Engineer: What is the starting design, and how does it sit? It is a nanobody against a bacterial RNA 2',3'-cyclic phosphodiesterase, with each chain numbered sequentially.

Target: MIRTFIALPIPDDIKKALGDAICSLRSTNSSVRWVRPDNIHLTLKFLGGINEDLVDPISMELDKVAAHYGELNLTLSGLGVFPGIHRPRVVWAGLEGDTGPLVKMASSVDAMCVKFGINPDKRPCSPHITLGRLKTPSMVDLGIHLGSKNYRAKEVVFYRSELLPQGARYTILHTSNLGHKGG

Nanobody: QVQLVESGGGLVQAGDSLRLACAASGIDLSFYDVGWFRQAPGKEREYIARIESINGATYYADSVKGRYTISRDNAKNTAYLQMNSLKPEDTANYYCAADEPYDLDQGVLEMDYWGQGTQVTVSS

This is the structural model for those sequences.
Amino acid sequence: MIRTFIALPIPDDIKKALGDAICSLRSTNSSVRWVRPDNIHLTLKFLGGINEDLVDPISMELDKVAAHYGELNLTLSGLGVFPGIHRPRVVWAGLEGDTGPLVKMASSVDAMCVKFGINPDKRPCSPHITLGRLKTPSMVDLGIHLGSKNYRAKEVVFYRSELLPQGARYTILHTSNLGHKGG
Amino acid sequence: QVQLVESGGGLVQAGDSLRLACAASGIDLSFYDVGWFRQAPGKEREYIARIESINGATYYADSVKGRYTISRDNAKNTAYLQMNSLKPEDTANYYCAADEPYDLDQGVLEMDYWGQGTQVTVSS
Repeated sequence: MIRTFIALPIPDDIKKALGDAICSLRSTNSSVRWVRPDNIHLTLKFLGGINEDLVDPISMELDKVAAHYGELNLTLSGLGVFPGIHRPRVVWAGLEGDTGPLVKMASSVDAMCVKFGINPDKRPCSPHITLGRLKTPSMVDLGIHLGSKNYRAKEVVFYRSELLPQGARYTILHTSNLGHKGG
Repeated sequence: QVQLVESGGGLVQAGDSLRLACAASGIDLSFYDVGWFRQAPGKEREYIARIESINGATYYADSVKGRYTISRDNAKNTAYLQMNSLKPEDTANYYCAADEPYDLDQGVLEMDYWGQGTQVTVSS
């Protein structure tokens, strides 16, 4: 069994901008465990543990799903928390731009995963990039400016995740290219 | 209030089996990953097993693989650790923990809720 997820990778310049925001937020939010900048991703689907024999067939189906979607133009859009400011559990960066196609792609990936016996997501897709998580309820101060930055998402990646004492270690299992614009 | 309560610990002999239980209240355990951990005196807490909420996938540390089995009973809101072929080096305080997986970038010890532990002592 290997723990797995499917995500859009974040370009290095966007990871740097998010890392700088994390550095600014860290000094006033000591109870937050911040995502390492290298581990920042836009998660589409968490599959959980799968049999390693499923890696290749899932990768082939992911290629088919990705081919139905064009590259996405996305823009960073502010900071927020889940489930809400009174008991935050997750700190995130928001997204604007091609979020409609992004939500549809997440739904297509979810439906594809059901074919392999993976339960569908119960929650509606809310496009976001996770920056940190709180172990215990505490107040969060998001009083910094996150600059609006544009980027183009070009690929969907199938990742392995290993939970280590210091954090997760990600390994690429497969990369699928998004189709051409309009396709 | 969320509580995790371990039970089933005790004194046993090498080669014996024990079954630990982790009863949850204040949460629906079926939405949580459950982990078992142990800590011997003077040592750091060791991850030993995990069962995922999404698909029931199980993971084991190499030190216990093949001897321990994690499971859950959602109707009883309880997780279990079956421990077989116990050895003196398995002597420790055993903790259960639960985590709602919002995010994949977490350490194996970063759990939302922890039990208070149950002692297992294996004599030679």

Analyst: Every structure and outcome here is a computed prediction, not a measurement. CDR2 lies against target residues 46 to 49 and R3. CDR3 rests L104 on target F5, F46 and Y170, while several of its acidic side chains pair with target R33, R89, R123 and R133.

Engineer: What does D103A do in CDR3?

Analyst: It is predicted to bind worse than the starting design. The aspartate lies against target T130, whereas alanine only grazes target R3. Binder D99 and E100 also lose their original salt bridges, though E100 finds target R133, so the cost may be spread along the loop.

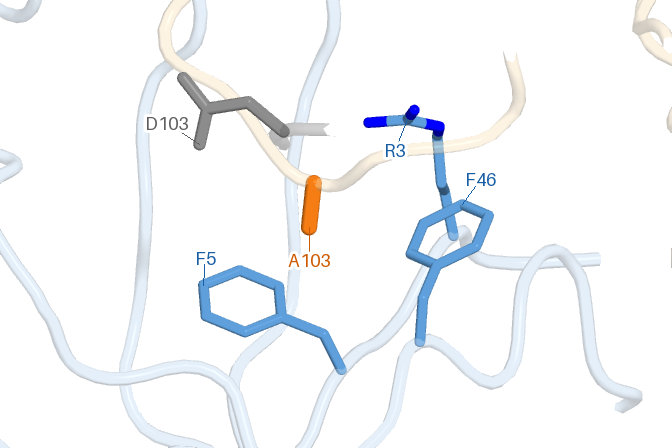
D103A near target R3, F5 and F46, with the old side chain gray, the new one orange and target residues blue. Here and below, any dashes link polar atoms that lie close in one sampled model; the text counts only contacts that most of the models share.

Engineer: And E100D+Y102E, in the same loop?

Analyst: Predicted affinity falls. E102 trades the tyrosine's contact with target R89 and V90 for a salt bridge to target R123 and a backbone hydrogen bond to target R133. Binder E100 previously made those bonds, and the shorter D100 hardly reaches the target, so they are merely handed over.

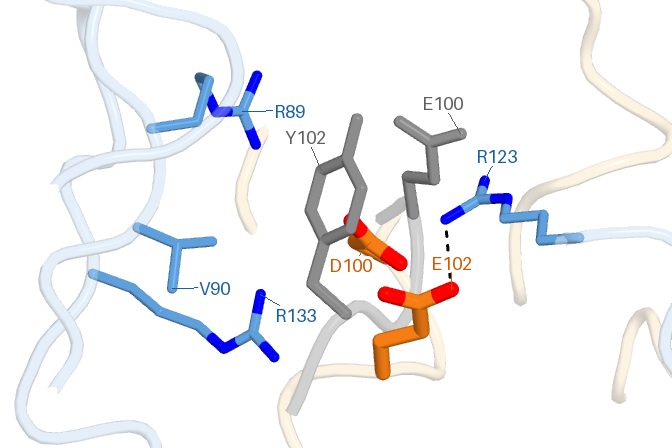
E100D+Y102E with target R89, V90, R123 and R133.

Engineer: How about D112W, late in CDR3?

Analyst: It is predicted to bind far worse, and no reliable complex emerges. The aspartate pairs with target R89 and R133. Tryptophan removes that charge and adds a bulky ring, and either could be responsible.

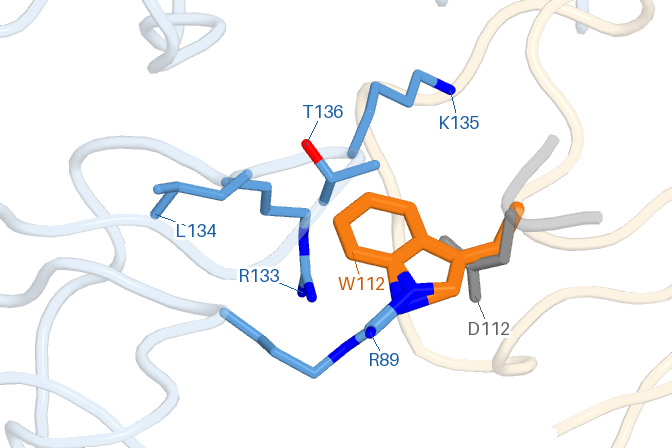
D112W with target R89, R133 and K135.

Engineer: What happens with F31M+D105Y?

Analyst: Predicted affinity drops sharply, and the binder's placement becomes uncertain. F31, in CDR1, only brushes target K122, but D105 hydrogen-bonds with target R33, R36, N39, A168 and Y170. A tyrosine crowding that polar site is the likelier cause, though the changes are not separated.

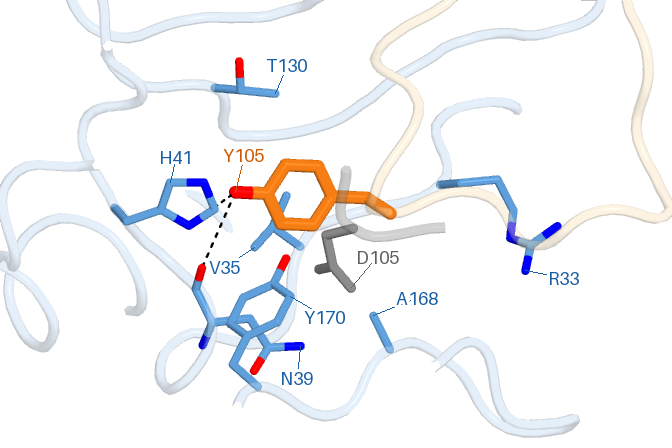
D105Y with target R33, V35, N39, A168 and Y170.

Engineer: What of L104E+G107H, both in CDR3?

Analyst: Predicted affinity is about level with the incumbent, which stays. Glutamate keeps the leucine's aromatic neighbors and adds hydrogen bonds to target H41 and T43. Histidine reaches target R33 and Q166 and bonds to the P165 backbone, where glycine made little contact. The cost of burying a charge may offset these gains.

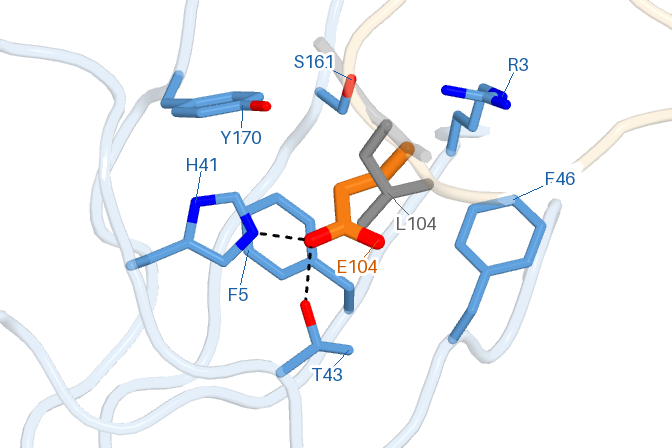
L104E with target F5, H41, T43, F46 and Y170.

Engineer: What does N55F do in CDR2?

Analyst: It is predicted to impair binding severely, leaving no trustworthy arrangement. The asparagine hydrogen-bonds to the backbone of target L47 and G49. A phenyl ring cannot do that and probably lacks room there.

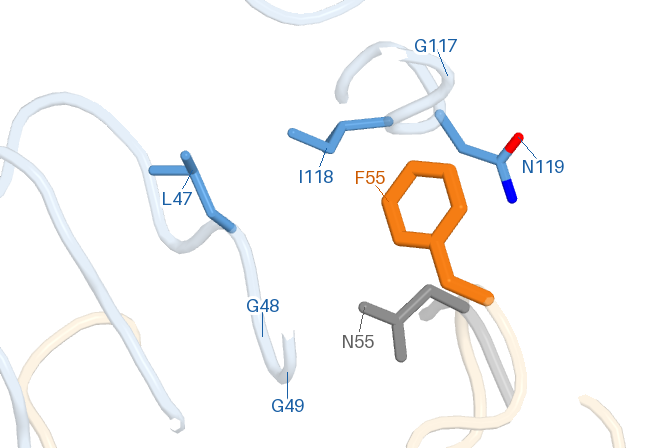
N55F laid onto the earlier pose, with target L47, G48 and G49.

Engineer: And D99R+Y102R+L104F+D105S, all in CDR3?

Analyst: The variant is predicted to bind much worse and has no dependable docking. Arginines replace residues that met target R133, R89 and R123, which suggests charge repulsion. It also enlarges L104 and removes the carboxylate of D105, so no single change can be blamed.

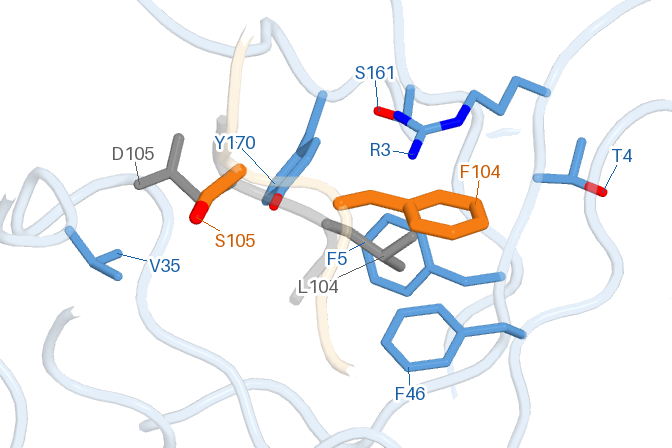
L104F and D105S with target F5, V35, F46 and Y170.

Engineer: How does S53A+D99V+Y102E+Q106S fare?

Analyst: Predicted affinity rises, making this the incumbent. Like the serine before it, A53 in CDR2 makes no lasting contact. V99 gives up the salt bridge to target R133, but binder E100 and D103 now pair with that arginine, and E102 pairs with target R123. S106 hydrogen-bonds to target K135 in place of the glutamine's bonds to target R133 and A168. The loop's acids may be better distributed, but the credit belongs to the whole set.

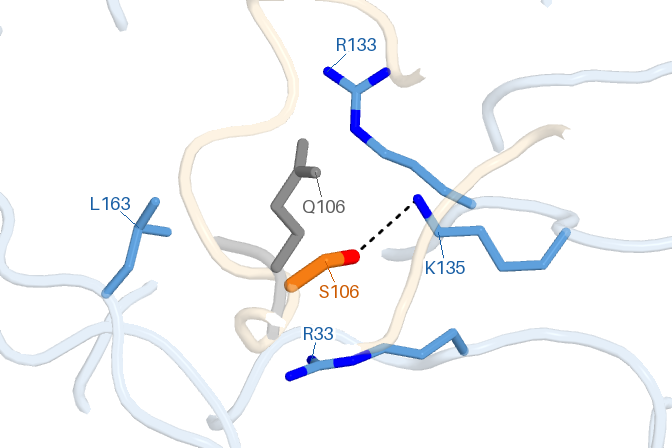
Q106S with target R33, R133, K135 and L163.

Engineer: What about P101L+E102D+D103L+D105L in CDR3?

Analyst: Predicted affinity decreases steeply, with no credible complex. Leucines replace D103, which pairs with target R133 and K135, and D105, which bonds to target R33 and N39. Losing those polar links is a plausible cause, although the changes also disturb P101 against target F46 and shorten E102 beside target R123.

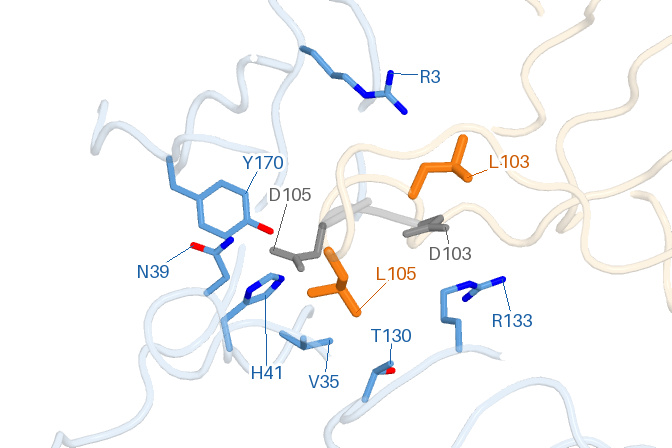
D103L and D105L with target V35, N39, R133 and Y170.

Engineer: And E110D, farther along that loop?

Analyst: It is predicted to impair binding. The backbone hydrogen bond to target K135 survives, but the side chain no longer lies along target R33 or forms a salt bridge with it. With the charge unchanged, reach appears to be what matters.

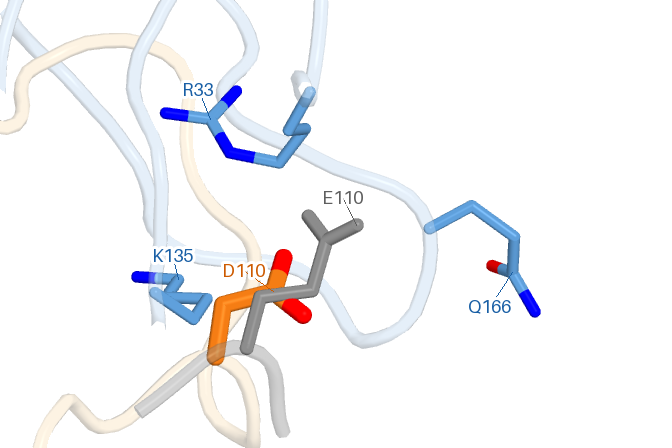
E110D with target R33, K135 and Q166.

Engineer: What does P101A do in CDR3?

Analyst: It is predicted to improve binding and is carried forward. Alanine keeps little of the proline's contact with target F46, so the benefit looks indirect. Binder L109 gains a backbone hydrogen bond with target P165, E52 regains its salt bridge to target R3, and D105 swaps bonds with target R33 and N39 for one with Y170. Removing the rigid ring may let the loop settle.

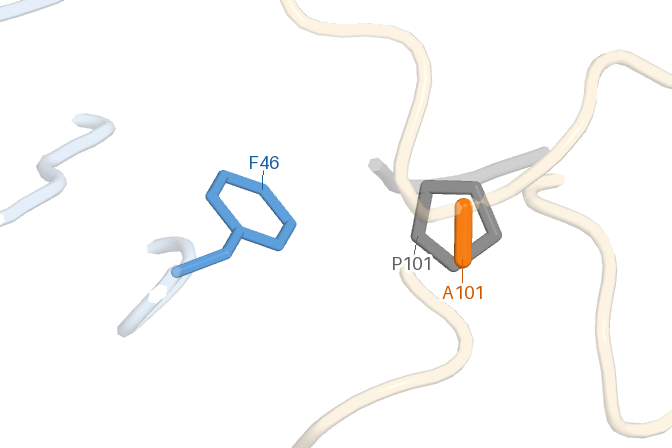
P101A beside target F46.

Engineer: How about E52R+A101P?

Analyst: Predicted affinity falls a long way, and the pose is unresolved. Restoring proline undoes the last gain, but designs with proline still dock, which points toward E52R in CDR2. It replaces the partner of target R3 with a like charge, where binder R50 already sits close.

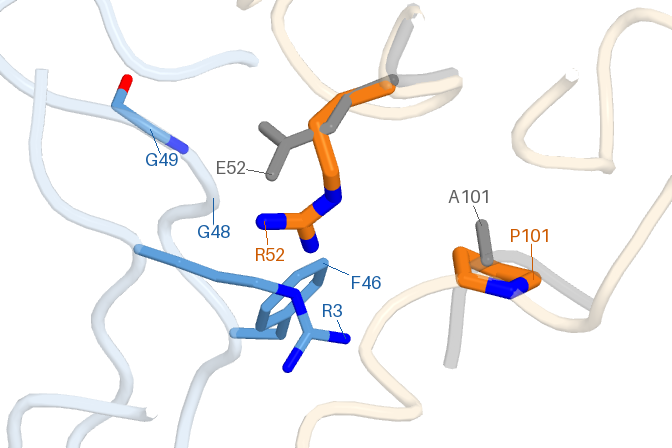
E52R+A101P laid onto the earlier pose, with target R3, F46, G48 and G49.

Engineer: What of V34M in CDR1?

Analyst: Predicted affinity is essentially unchanged, so valine stays. Neither side chain holds a contact with the target. Nearby, binder F31 comes to rest against target R123, without evident benefit.

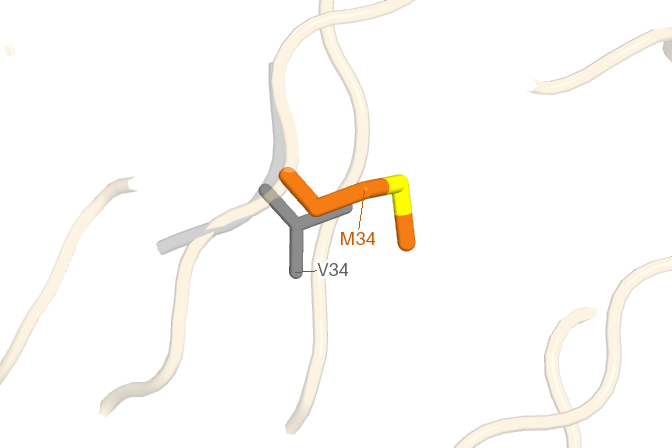
V34M, with no target residue close enough to draw.

Engineer: And Y59L+G107A, in CDR2 and CDR3?

Analyst: The pair is predicted to bind worse. Leucine loses the tyrosine's hydrogen bond to the target G49 backbone and most of its contact with target M1. Alanine, like glycine, only skims target residues 164 to 167, but binder L109 loses its hold on target P165. Either change could contribute.

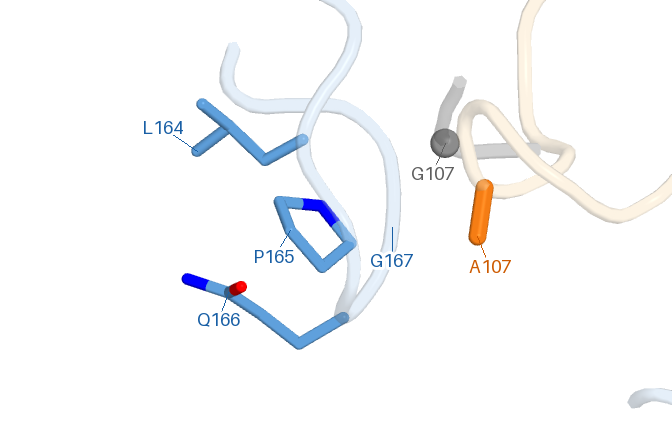
G107A beside target L164, P165, Q166 and G167.

Engineer: What happens with D103Y in CDR3?

Analyst: Predicted affinity decreases greatly. The ring lies against target V90 and R133, but the salt bridge to R133 and the backbone bond to target R3 disappear. Binder E102, D105 and E110 lose hydrogen bonds too. Together with D103A, this suggests the position needs a small acid.

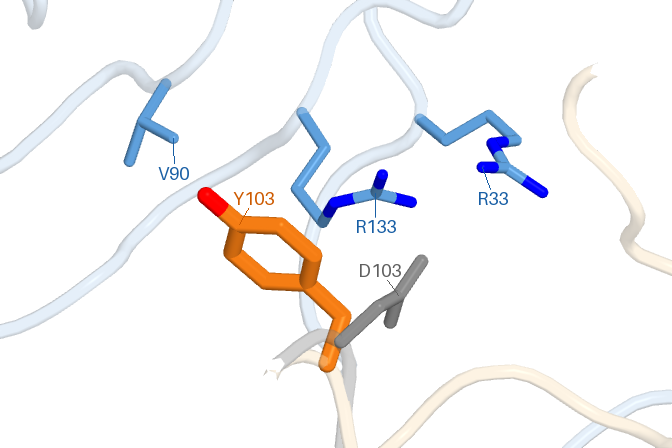
D103Y with target R33, V90 and R133.

Engineer: How does L104V+D112T fare, both in CDR3?

Analyst: It is predicted to impair binding. Valine still meets target F5 and F46 but falls short of H41 and T43, while threonine loses the salt bridge to target R89. Poorer filling and lost charge are both plausible causes.

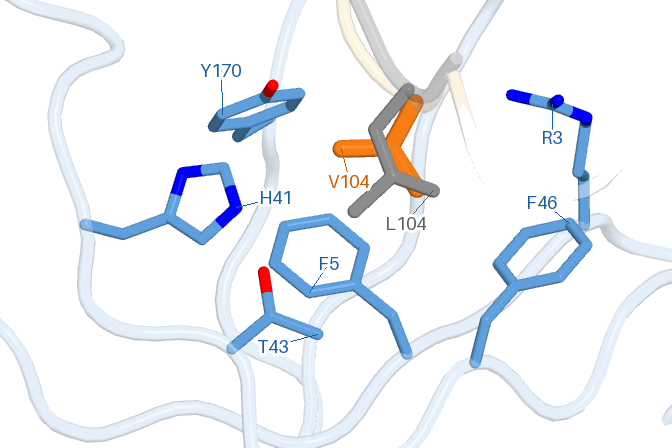
L104V with target F5, H41, T43, F46 and Y170.

Engineer: What about G56D+E100D, in CDR2 and CDR3?

Analyst: Predicted affinity increases, and both changes join the incumbent. Position 100 switches its salt bridge from target R133 to R123. Position 56 stays clear of the target, but its neighbor N55 moves a hydrogen bond from target L47 to G117, and binder I54 settles against target N119. The changes share the credit. E100D was earlier part of a variant predicted to bind worse, so its surroundings may matter.

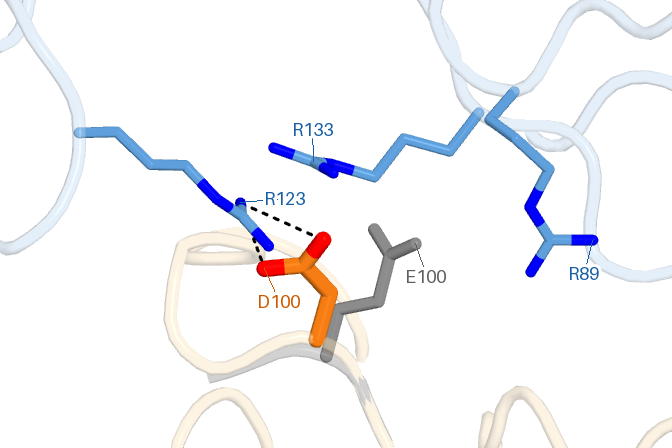
E100D with target R89, R123 and R133.

Engineer: And D100E+E110D in CDR3?

Analyst: Predicted affinity falls. E100 leaves target R123 for R89 and R133. D110 keeps a salt bridge to target R33 this time, but loses the glutamate's contacts with target Q166 and G167, and binder L109 loses its bond to target P165. That fits the earlier result for E110D alone, though the reversal at 100 may contribute.

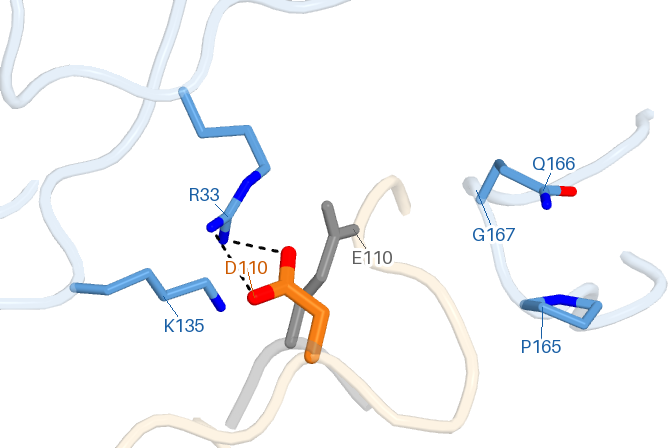
E110D with target R33, K135, Q166 and G167.

Engineer: Which design is best overall?

Analyst: The one carrying S53A+G56D+D99V+E100D+P101A+Y102E+Q106S. It is predicted to bind far better than the start, with a confidently modelled interface.

Final sequence: QVQLVESGGGLVQAGDSLRLACAASGIDLSFYDVGWFRQAPGKEREYIARIEAINDATYYADSVKGRYTISRDNAKNTAYLQMNSLKPEDTANYYCAAVDAEDLDSGVLEMDYWGQGTQVTVSS

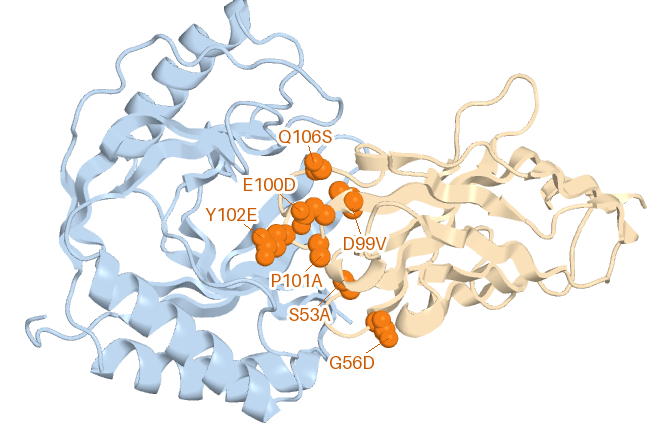
The final complex, with the target pale blue, the binder pale orange and side chains that differ from the start as orange spheres.

Engineer: What does this target want from a binder?

Analyst: The predictions favor an acidic CDR3 spaced to match a basic surface. Binder D100 and E102 meet target R123, D103 meets target R133 and K135, D112 meets target R89 and K135, and E110 uses its full length to span target R33 to G167. Binder L104 fills the site by target F5, T43 and F46, where glutamate appears tolerated alongside G107H. D105 and S106 supply polar bonds, and alanine is preferred to proline at 101.

In CDR2, they favor E52 facing target R3, and N55 and Y59 as hydrogen-bond donors to the target backbone. They disfavor arginines facing the target's own, shortening E110, and bulky hydrophobic replacements at binder 55, 103, 105 or 112, although the evidence at 105 and for arginines comes only from combined changes.